# A nanobody against an Actinomycetes DNA ligase

Target, a DNA ligase from an Actinomycetes bacterium (possibly a single domain): MTEDKPAHEGEQLFTGLTFVLTGTLVDMTRADATALIEALGGKVSGSVSKKTSYVVAGAEAGSKLEKARQLGVAILTEDQFKELAKK

Starting nanobody: QVQLVESGGGLVQAGGSLRLSCAASGSISSIELMGWYRQAPGKERELVAAIELRRGIRYYADSVKGRFTISRDNAKNTVYLQMNSLKPEDTAVYYCAAFDWLLFKMYWGQGTQVTVSS

The predicted pose of the binder on its target:
Amino acid sequence: MTEDKPAHEGEQLFTGLTFVLTGTLVDMTRADATALIEALGGKVSGSVSKKTSYVVAGAEAGSKLEKARQLGVAILTEDQFKELAKK
Amino acid sequence: QVQLVESGGGLVQAGGSLRLSCAASGSISSIELMGWYRQAPGKERELVAAIELRRGIRYYADSVKGRFTISRDNAKNTVYLQMNSLKPEDTAVYYCAAFDWLLFKMYWGQGTQVTVSS
């Protein structure tokens, strides 16, 4: 039964998800993006693995983007990440 | 613009308690998520606790579960961090943060020092 809940109900938006940030984001720093992901229950890793849920690719993304393609990890643009984080 | 003002930090002996407050003011209607982060000297900033304001969902870092409680006062746009059973490793500058989903912007307070002595 779902409902408007007190603080202990439901999972956070990013529970169980691991993100890798690569390249330069336009609208926030990578440090702020990390802080947001953590506050939504997610984790940020420095390297891409098969367990990575998303790679968020900003400008001039490098080898981490290619690694994501090789491993089949979903890749988000900054705008797509923003839509994912919105309620 | 959003302003965040932290208070409640200080010096306390191990095993003691402190309550931090973070008052939000300004253009706050789009703030949906608030939290506490901390940074000890020489370490990266880490999340301590967060609360989604509309749903009330709360998150705690493993290192503080069972000891710290995040809460809010709906009427005053203020969040609190109740810190019990404090340990020397909890010593850090504590920062309040708020996320505005409309502007997609993170706001930070100036920080308040918490020092836990043996």

The site centered on a helical stretch of the target carrying D32, A35, L36, E38, A39 and L40, with helical K82, A85 and K86 alongside. Target loops supplied G10, Q12, M28 and G41. The nanobody covered this surface with all three CDRs and its framework residues Y37, L47 and W108. Numbering runs sequentially along each chain rather than following an antibody scheme.

All structures and effects on binding described here were computed, and none was measured. Each candidate was made by mutating the current lead, initially the starting nanobody, and was compared with it.

## The three CDRs across the site

L33M in CDR1 with F104N in CDR3 was predicted to weaken binding sharply. Binder L33 had rested on the target's A39 and L40, and F104 on its M28, L36, F81, K82 and A85. The candidate could not be placed reliably. Polar asparagine seemed a poor match for that largely nonpolar patch, though neither mutation was tested alone.

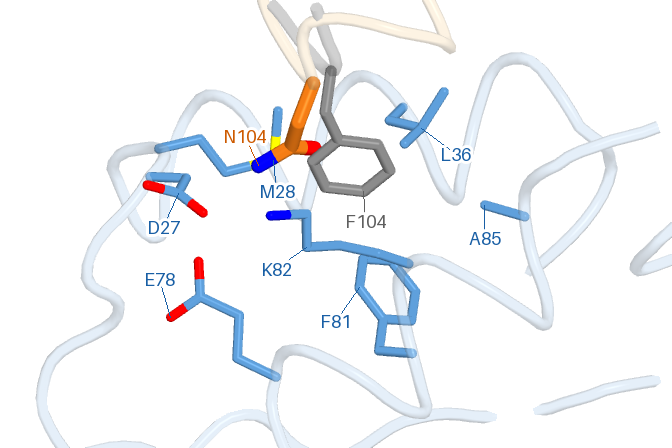
F104N overlaid on the earlier pose near target M28, L36, F81, K82 and A85, with the old side chain gray, the new one orange and target residues blue. In every panel, a dashed line is a polar contact in that particular model; the text follows the consensus of the predictions, so the two can differ.

With R55I in CDR2 and F104I, computed binding went far down. Binder R55 had only grazed the target's K5, P6 and E11, and the new complex was too uncertain to interpret. Isoleucine preserved hydrophobicity at 104 but gave up the broad ring, one possible cause of the loss.

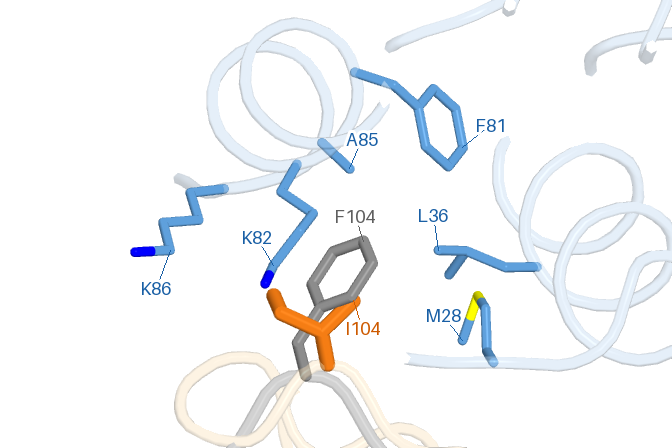
F104I overlaid on the earlier pose beside target M28, L36, F81, K82 and A85.

W101P in CDR3 left predicted affinity about the same. The tryptophan had leaned on target K86, which proline only brushed. Binder F99 picked up target M28, while F104 lost target A85 and M106 lost target A35 and L36. A large ring at 101 appeared dispensable.

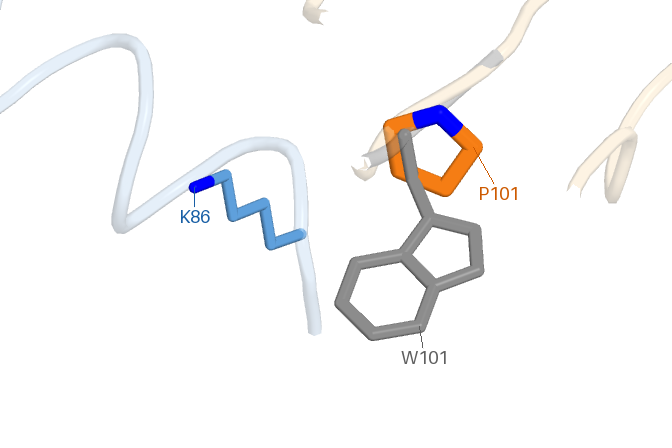
W101P beside target K86.

Predicted binding was much weaker for L33W with the CDR2 mutation I57Y. Binder L33 had met the target's A39 and L40, and I57 its G10 and Q12. No dependable pose emerged, so crowding by either larger ring remained only a possibility.

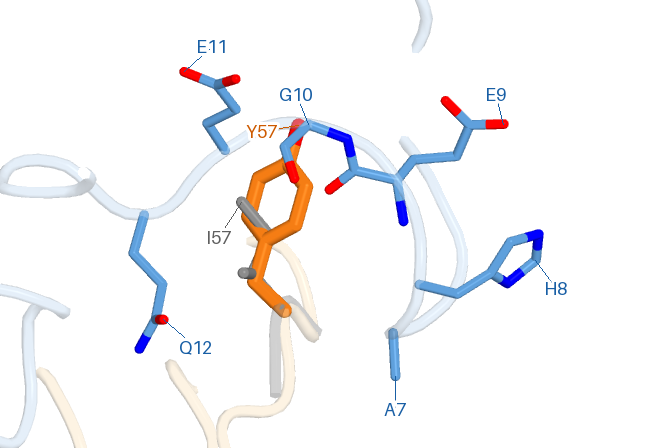
I57Y overlaid on the earlier pose along the target loop from A7 to Q12.

## CDR2 and the target's N-terminal loop

E52M with Y59F made little difference to computed binding. Binder E52 had skimmed the target's Q12, L13 and L40, whereas methionine settled against Q12. Phenylalanine at 59 kept the tyrosine's contacts with target Q12 and G41, suggesting that the ring mattered more than the hydroxyl.

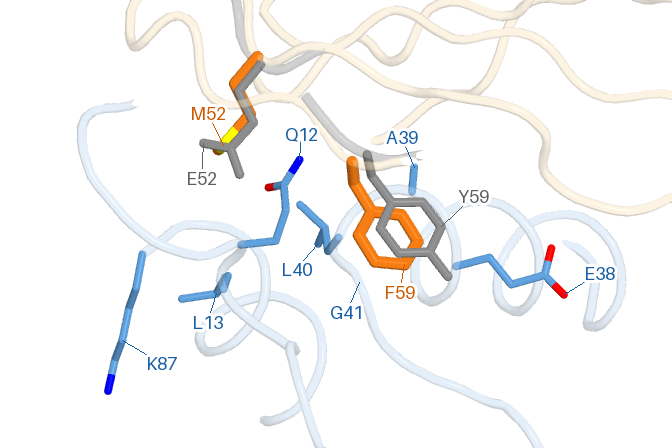
Y59F and E52M near target Q12, L13, L40 and G41.

G56Y with R58L also left predicted binding essentially level. Neither residue at 56 engaged the target consistently. Position 58 traded glancing contacts with target A7 and Q12 for one with E9, and binder L47 lost target A39. The added hydrophobic surface apparently found little to cover.

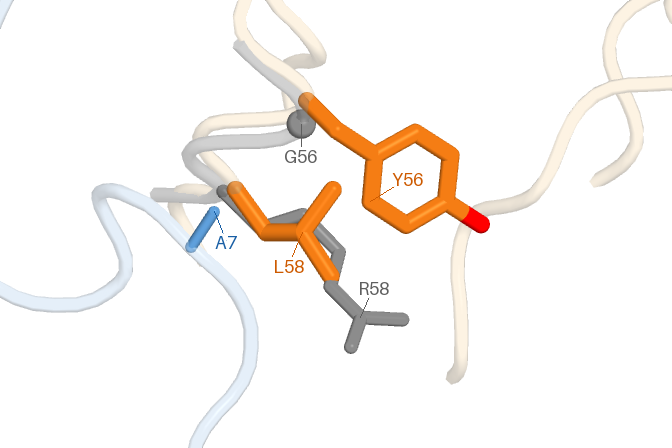
R58L and G56Y with target A7.

## The helical face around the target's L36

Predicted affinity decreased steeply with I57N and F104L. The original side chains had bridged to the target's G10 and Q12 on one side and its M28 and L36 patch on the other. Their replacements gave no trustworthy complex, and the loss could have come from either.

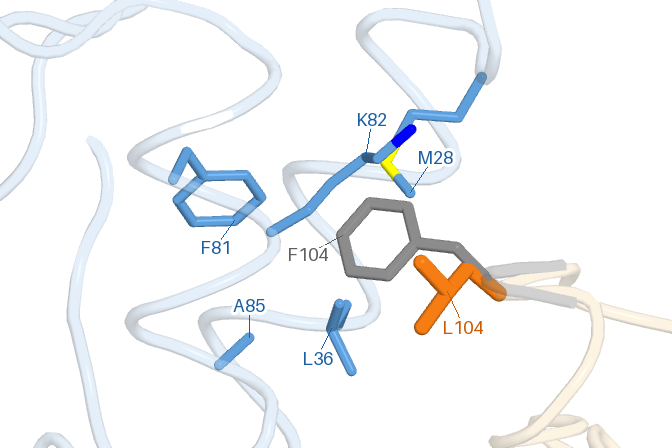
F104L among target M28, L36, F81, K82 and A85.

Combining L33F with F104V sent computed binding far down. The arrangement was again uncertain, leaving nothing to compare with the old contacts along target L36, A39 and L40. Valine was probably too short to span the patch beneath F104, but the ring added at 33 could also have been responsible.

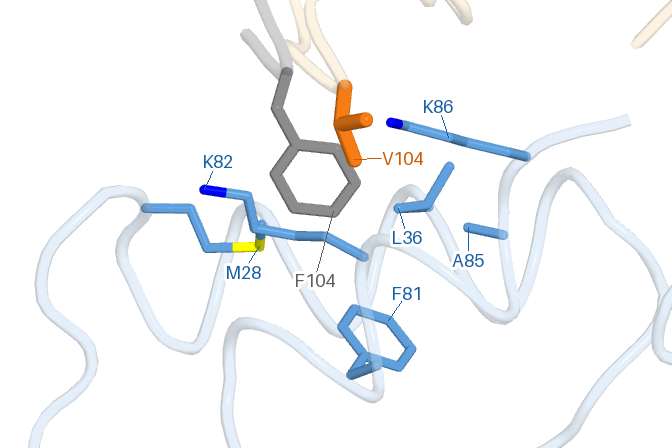
F104V among target M28, L36, F81, K82 and A85.

L33Y alone was predicted to weaken binding. Tyrosine kept target L40 but lost A39. Binder L47 also came off target A39, and M106 came off target L36. These losses suggested that the bulkier side chain disturbed how its neighbors sat on the helix.

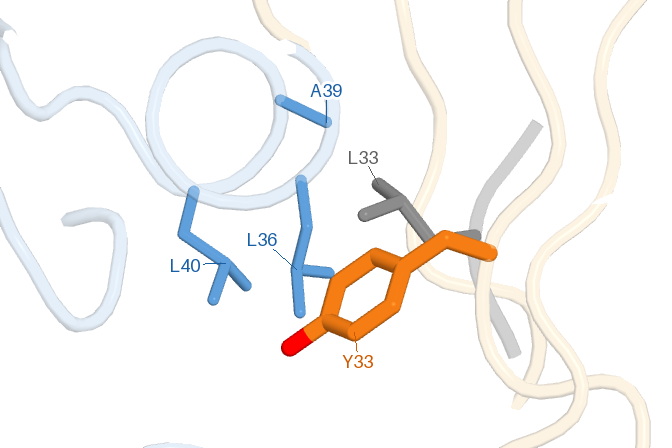
L33Y against target L36, A39 and L40.

## The rim of the interface

R58H produced no clear change in predicted affinity. In place of arginine's faint contacts, histidine made a backbone hydrogen bond with target Q12, and binder W101 gained target A85. The extra contacts brought no evident benefit.

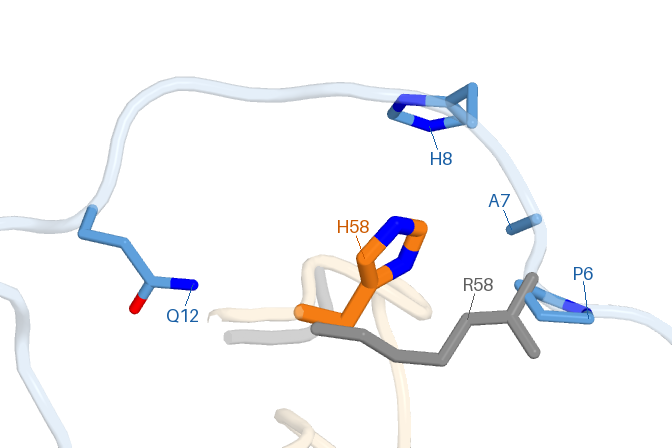
R58H near target P6, A7, H8 and Q12.

With R58T and W101F, computed binding went up, and this candidate became the current lead. Threonine lay loosely by the target's H8, E9 and Q12. Phenylalanine only grazed target A85 and K86, where tryptophan had rested on K86. These light contacts did not explain the gain, and neither mutation could be credited separately.

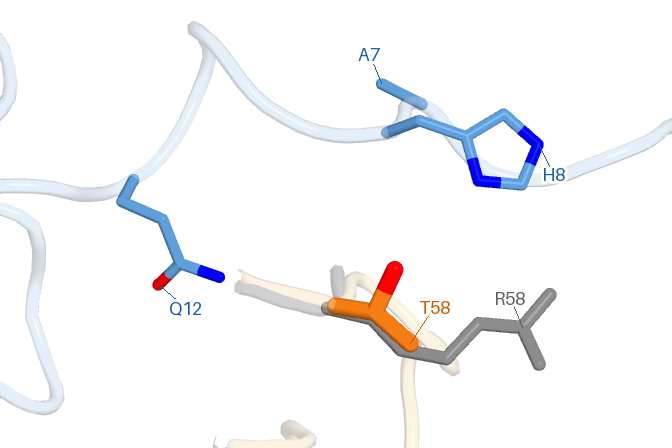
R58T near target A7, H8 and Q12.

R55F was predicted to weaken binding greatly. In the current lead, binder R55 sat close to target K87, so removing its positive charge might have been expected to help. Instead the model no longer settled on a credible pose. This exposed position may have needed a polar side chain, although the contacts did not show why.

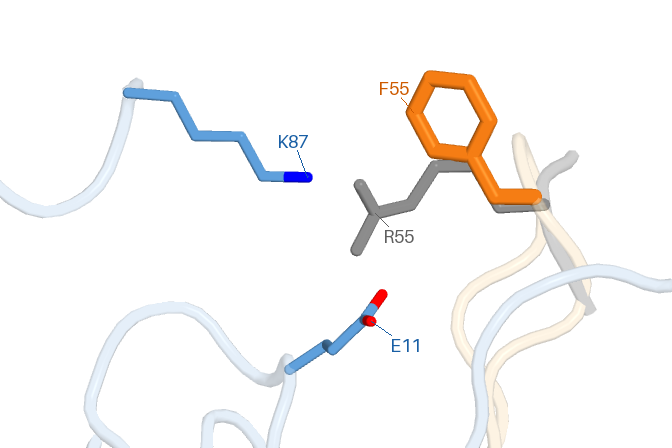
R55F overlaid on the earlier pose near target E11 and K87.

## Around the target's L40

Predicted affinity decreased sharply with L33F alone. The ring touched target L36 and A39 instead of A39 and L40. Binder L47 lost target A39, and a new salt bridge from binder R45 to target D32 did not compensate. As with tyrosine, a ring seemed to unsettle the fit. This also meant that the earlier L33F and F104V result said little about valine.

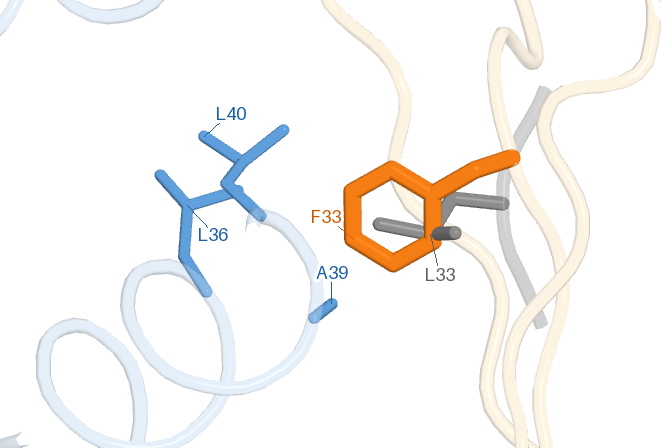
L33F against target L36, A39 and L40.

E52R was predicted to strengthen binding and was carried forward into the current lead. The glutamate's salt bridge with target K87 gave way to arginine lying against target L40. Binder T58 and R72 gained hydrogen bonds to the backbone of target H8 and K5, respectively. Arginine's long stem may have suited the leucine, and its charge a target that is acidic near the N-terminus. Length alone seemed insufficient, since methionine, paired with Y59F, had brought no gain.

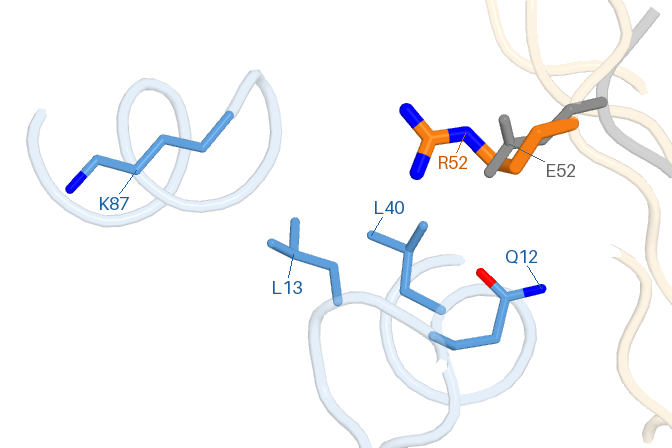
E52R near target Q12, L13, L40 and K87.

## CDR3 and the neighboring loops

Computed binding held roughly steady with M106F. Phenylalanine covered the target's D32, A35 and L36 just as methionine had, while binder W108 lost its hydrogen bond to target D32. The position accepted a ring without profiting from it.

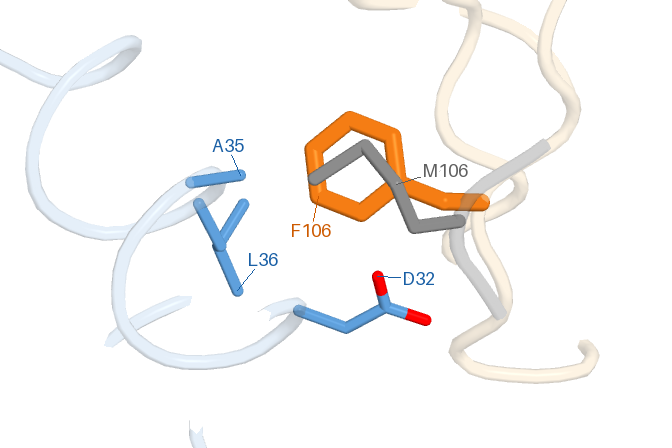
M106F over target D32, A35 and L36.

Predicted binding was stronger with the CDR1 mutation E32D and F104W, which together gave the next current lead. Binder position 32 had no lasting target contact before or after. Tryptophan kept the target's M28, L36, K82, A85 and K86, though not F81.

Elsewhere, binder R52 gained target Q12, F101 moved from target K86 to L36, and M106 made a backbone hydrogen bond with target D32. Hydrogen bonds from binder G56 to target H8 and from R72 to target K5 disappeared. The broader ring plausibly seated CDR3 better, but a contribution from E32D could not be excluded.

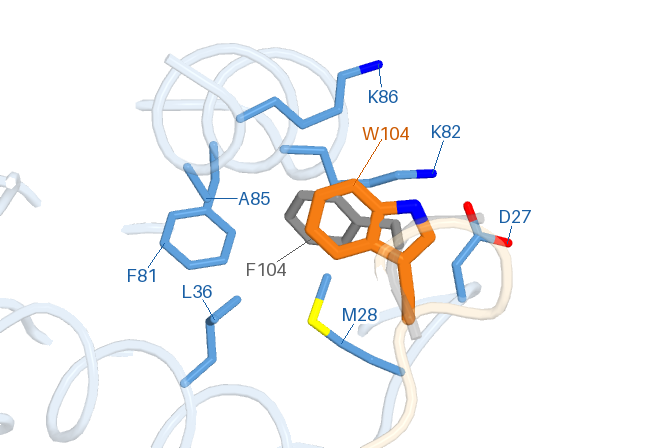
F104W among target M28, L36, F81, K82, A85 and K86.

T58Q with W104K brought a large decrease in predicted affinity. Position 58 remained marginal near target Q12, while lysine gave up the tryptophan's whole patch and only brushed target D27. Binder R52 lost target Q12 and L40, and the hydrogen bond with target D32 passed from M106 to W108. A positive charge probably fitted poorly on a nonpolar surface bordered by target K82 and K86.

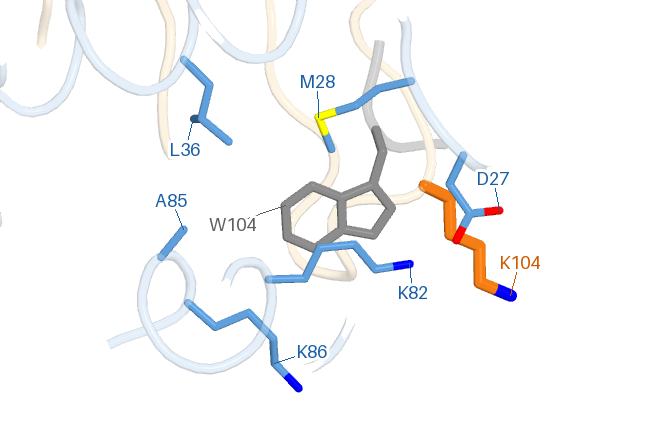
W104K near target D27, M28, L36, K82 and K86.

For W104T with M106L, computed binding went down heavily. Threonine retained only target K82. Leucine still touched target D32 but lost the backbone hydrogen bond and target A35, and binder R52 lost target Q12. Binder G56, R72 and N74 formed hydrogen bonds with target H8, K5 and D4, respectively, which apparently could not replace the lost CDR3 packing.

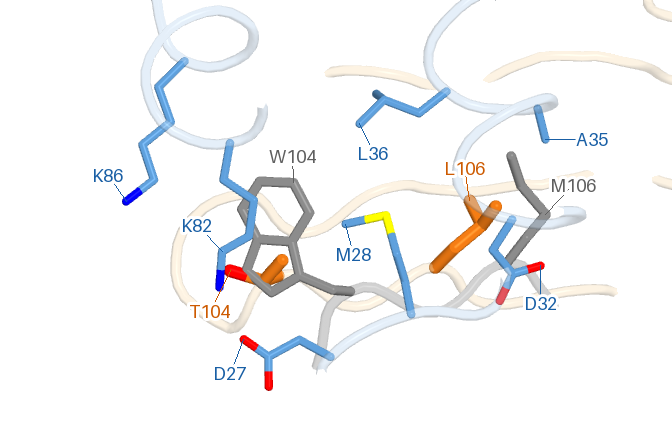
W104T and M106L near target M28, D32, A35, L36 and K82.

L33I with T58F left predicted affinity nearly unchanged. Isoleucine held target L40 but not A39, and phenylalanine reached target P6, where threonine had only skimmed G10 and Q12. Binder R52 and R55 hydrogen-bonded to the backbone of target A85 and K86, and F101 regained target K86. Against that, binder Y37 lost its packing with target A35 and R52 lost target Q12. The gains and losses seemed to cancel.

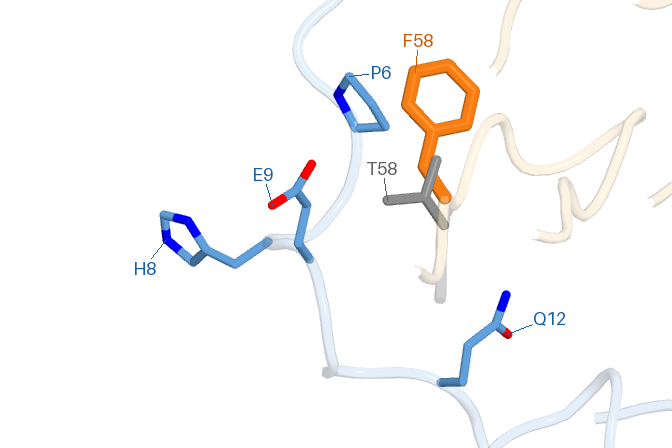
T58F near target P6, H8, E9 and Q12.

## The assembled interface

The best design carried E32D, E52R, R58T, W101F and F104W. Its predicted binding was much stronger than that of the starting nanobody, and its interface was modelled with confidence.

Final nanobody: QVQLVESGGGLVQAGGSLRLSCAASGSISSIDLMGWYRQAPGKERELVAAIRLRRGITYYADSVKGRFTISRDNAKNTVYLQMNSLKPEDTAVYYCAAFDFLLWKMYWGQGTQVTVSS

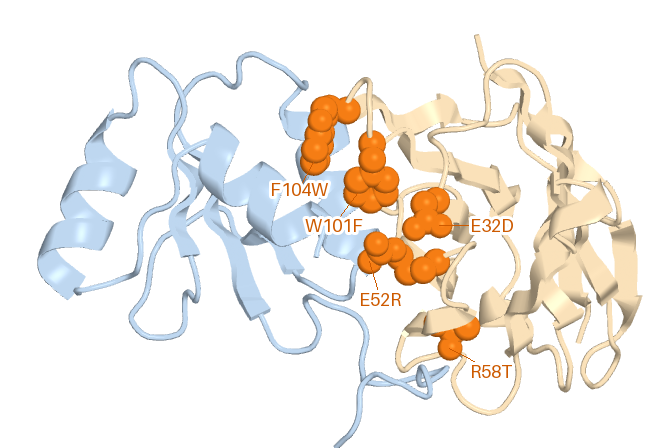
The final complex, with the target pale blue, the binder pale orange and side chains that differ from the start as orange spheres.

The predictions favored a broad aromatic side chain at binder position 104, covering the target's M28 and L36 and reaching K82, A85 and K86. Every candidate without a ring there fared far worse, although each carried a second mutation. Binder F99 and F101 added cover over target L36, and either methionine or phenylalanine served at 106.

Along the central helix, the models favored a compact aliphatic residue at binder position 33: leucine, or perhaps isoleucine. Around it, binder L47 and A50 covered target A39, Y37 and W108 met target A35, and R45 formed a salt bridge with target E38, though none of these was varied. In CDR2, the favored set was arginine at 52 against target Q12 and L40, the original isoleucine at 57, and a ring at 59. Position 58 accepted varied chemistry.

The predictions argued against aromatic residues at 33, small or charged residues at 104, and hydrophobic replacements for R55. They also gave little reason to trade packing on the helices for extra hydrogen bonds at the rim.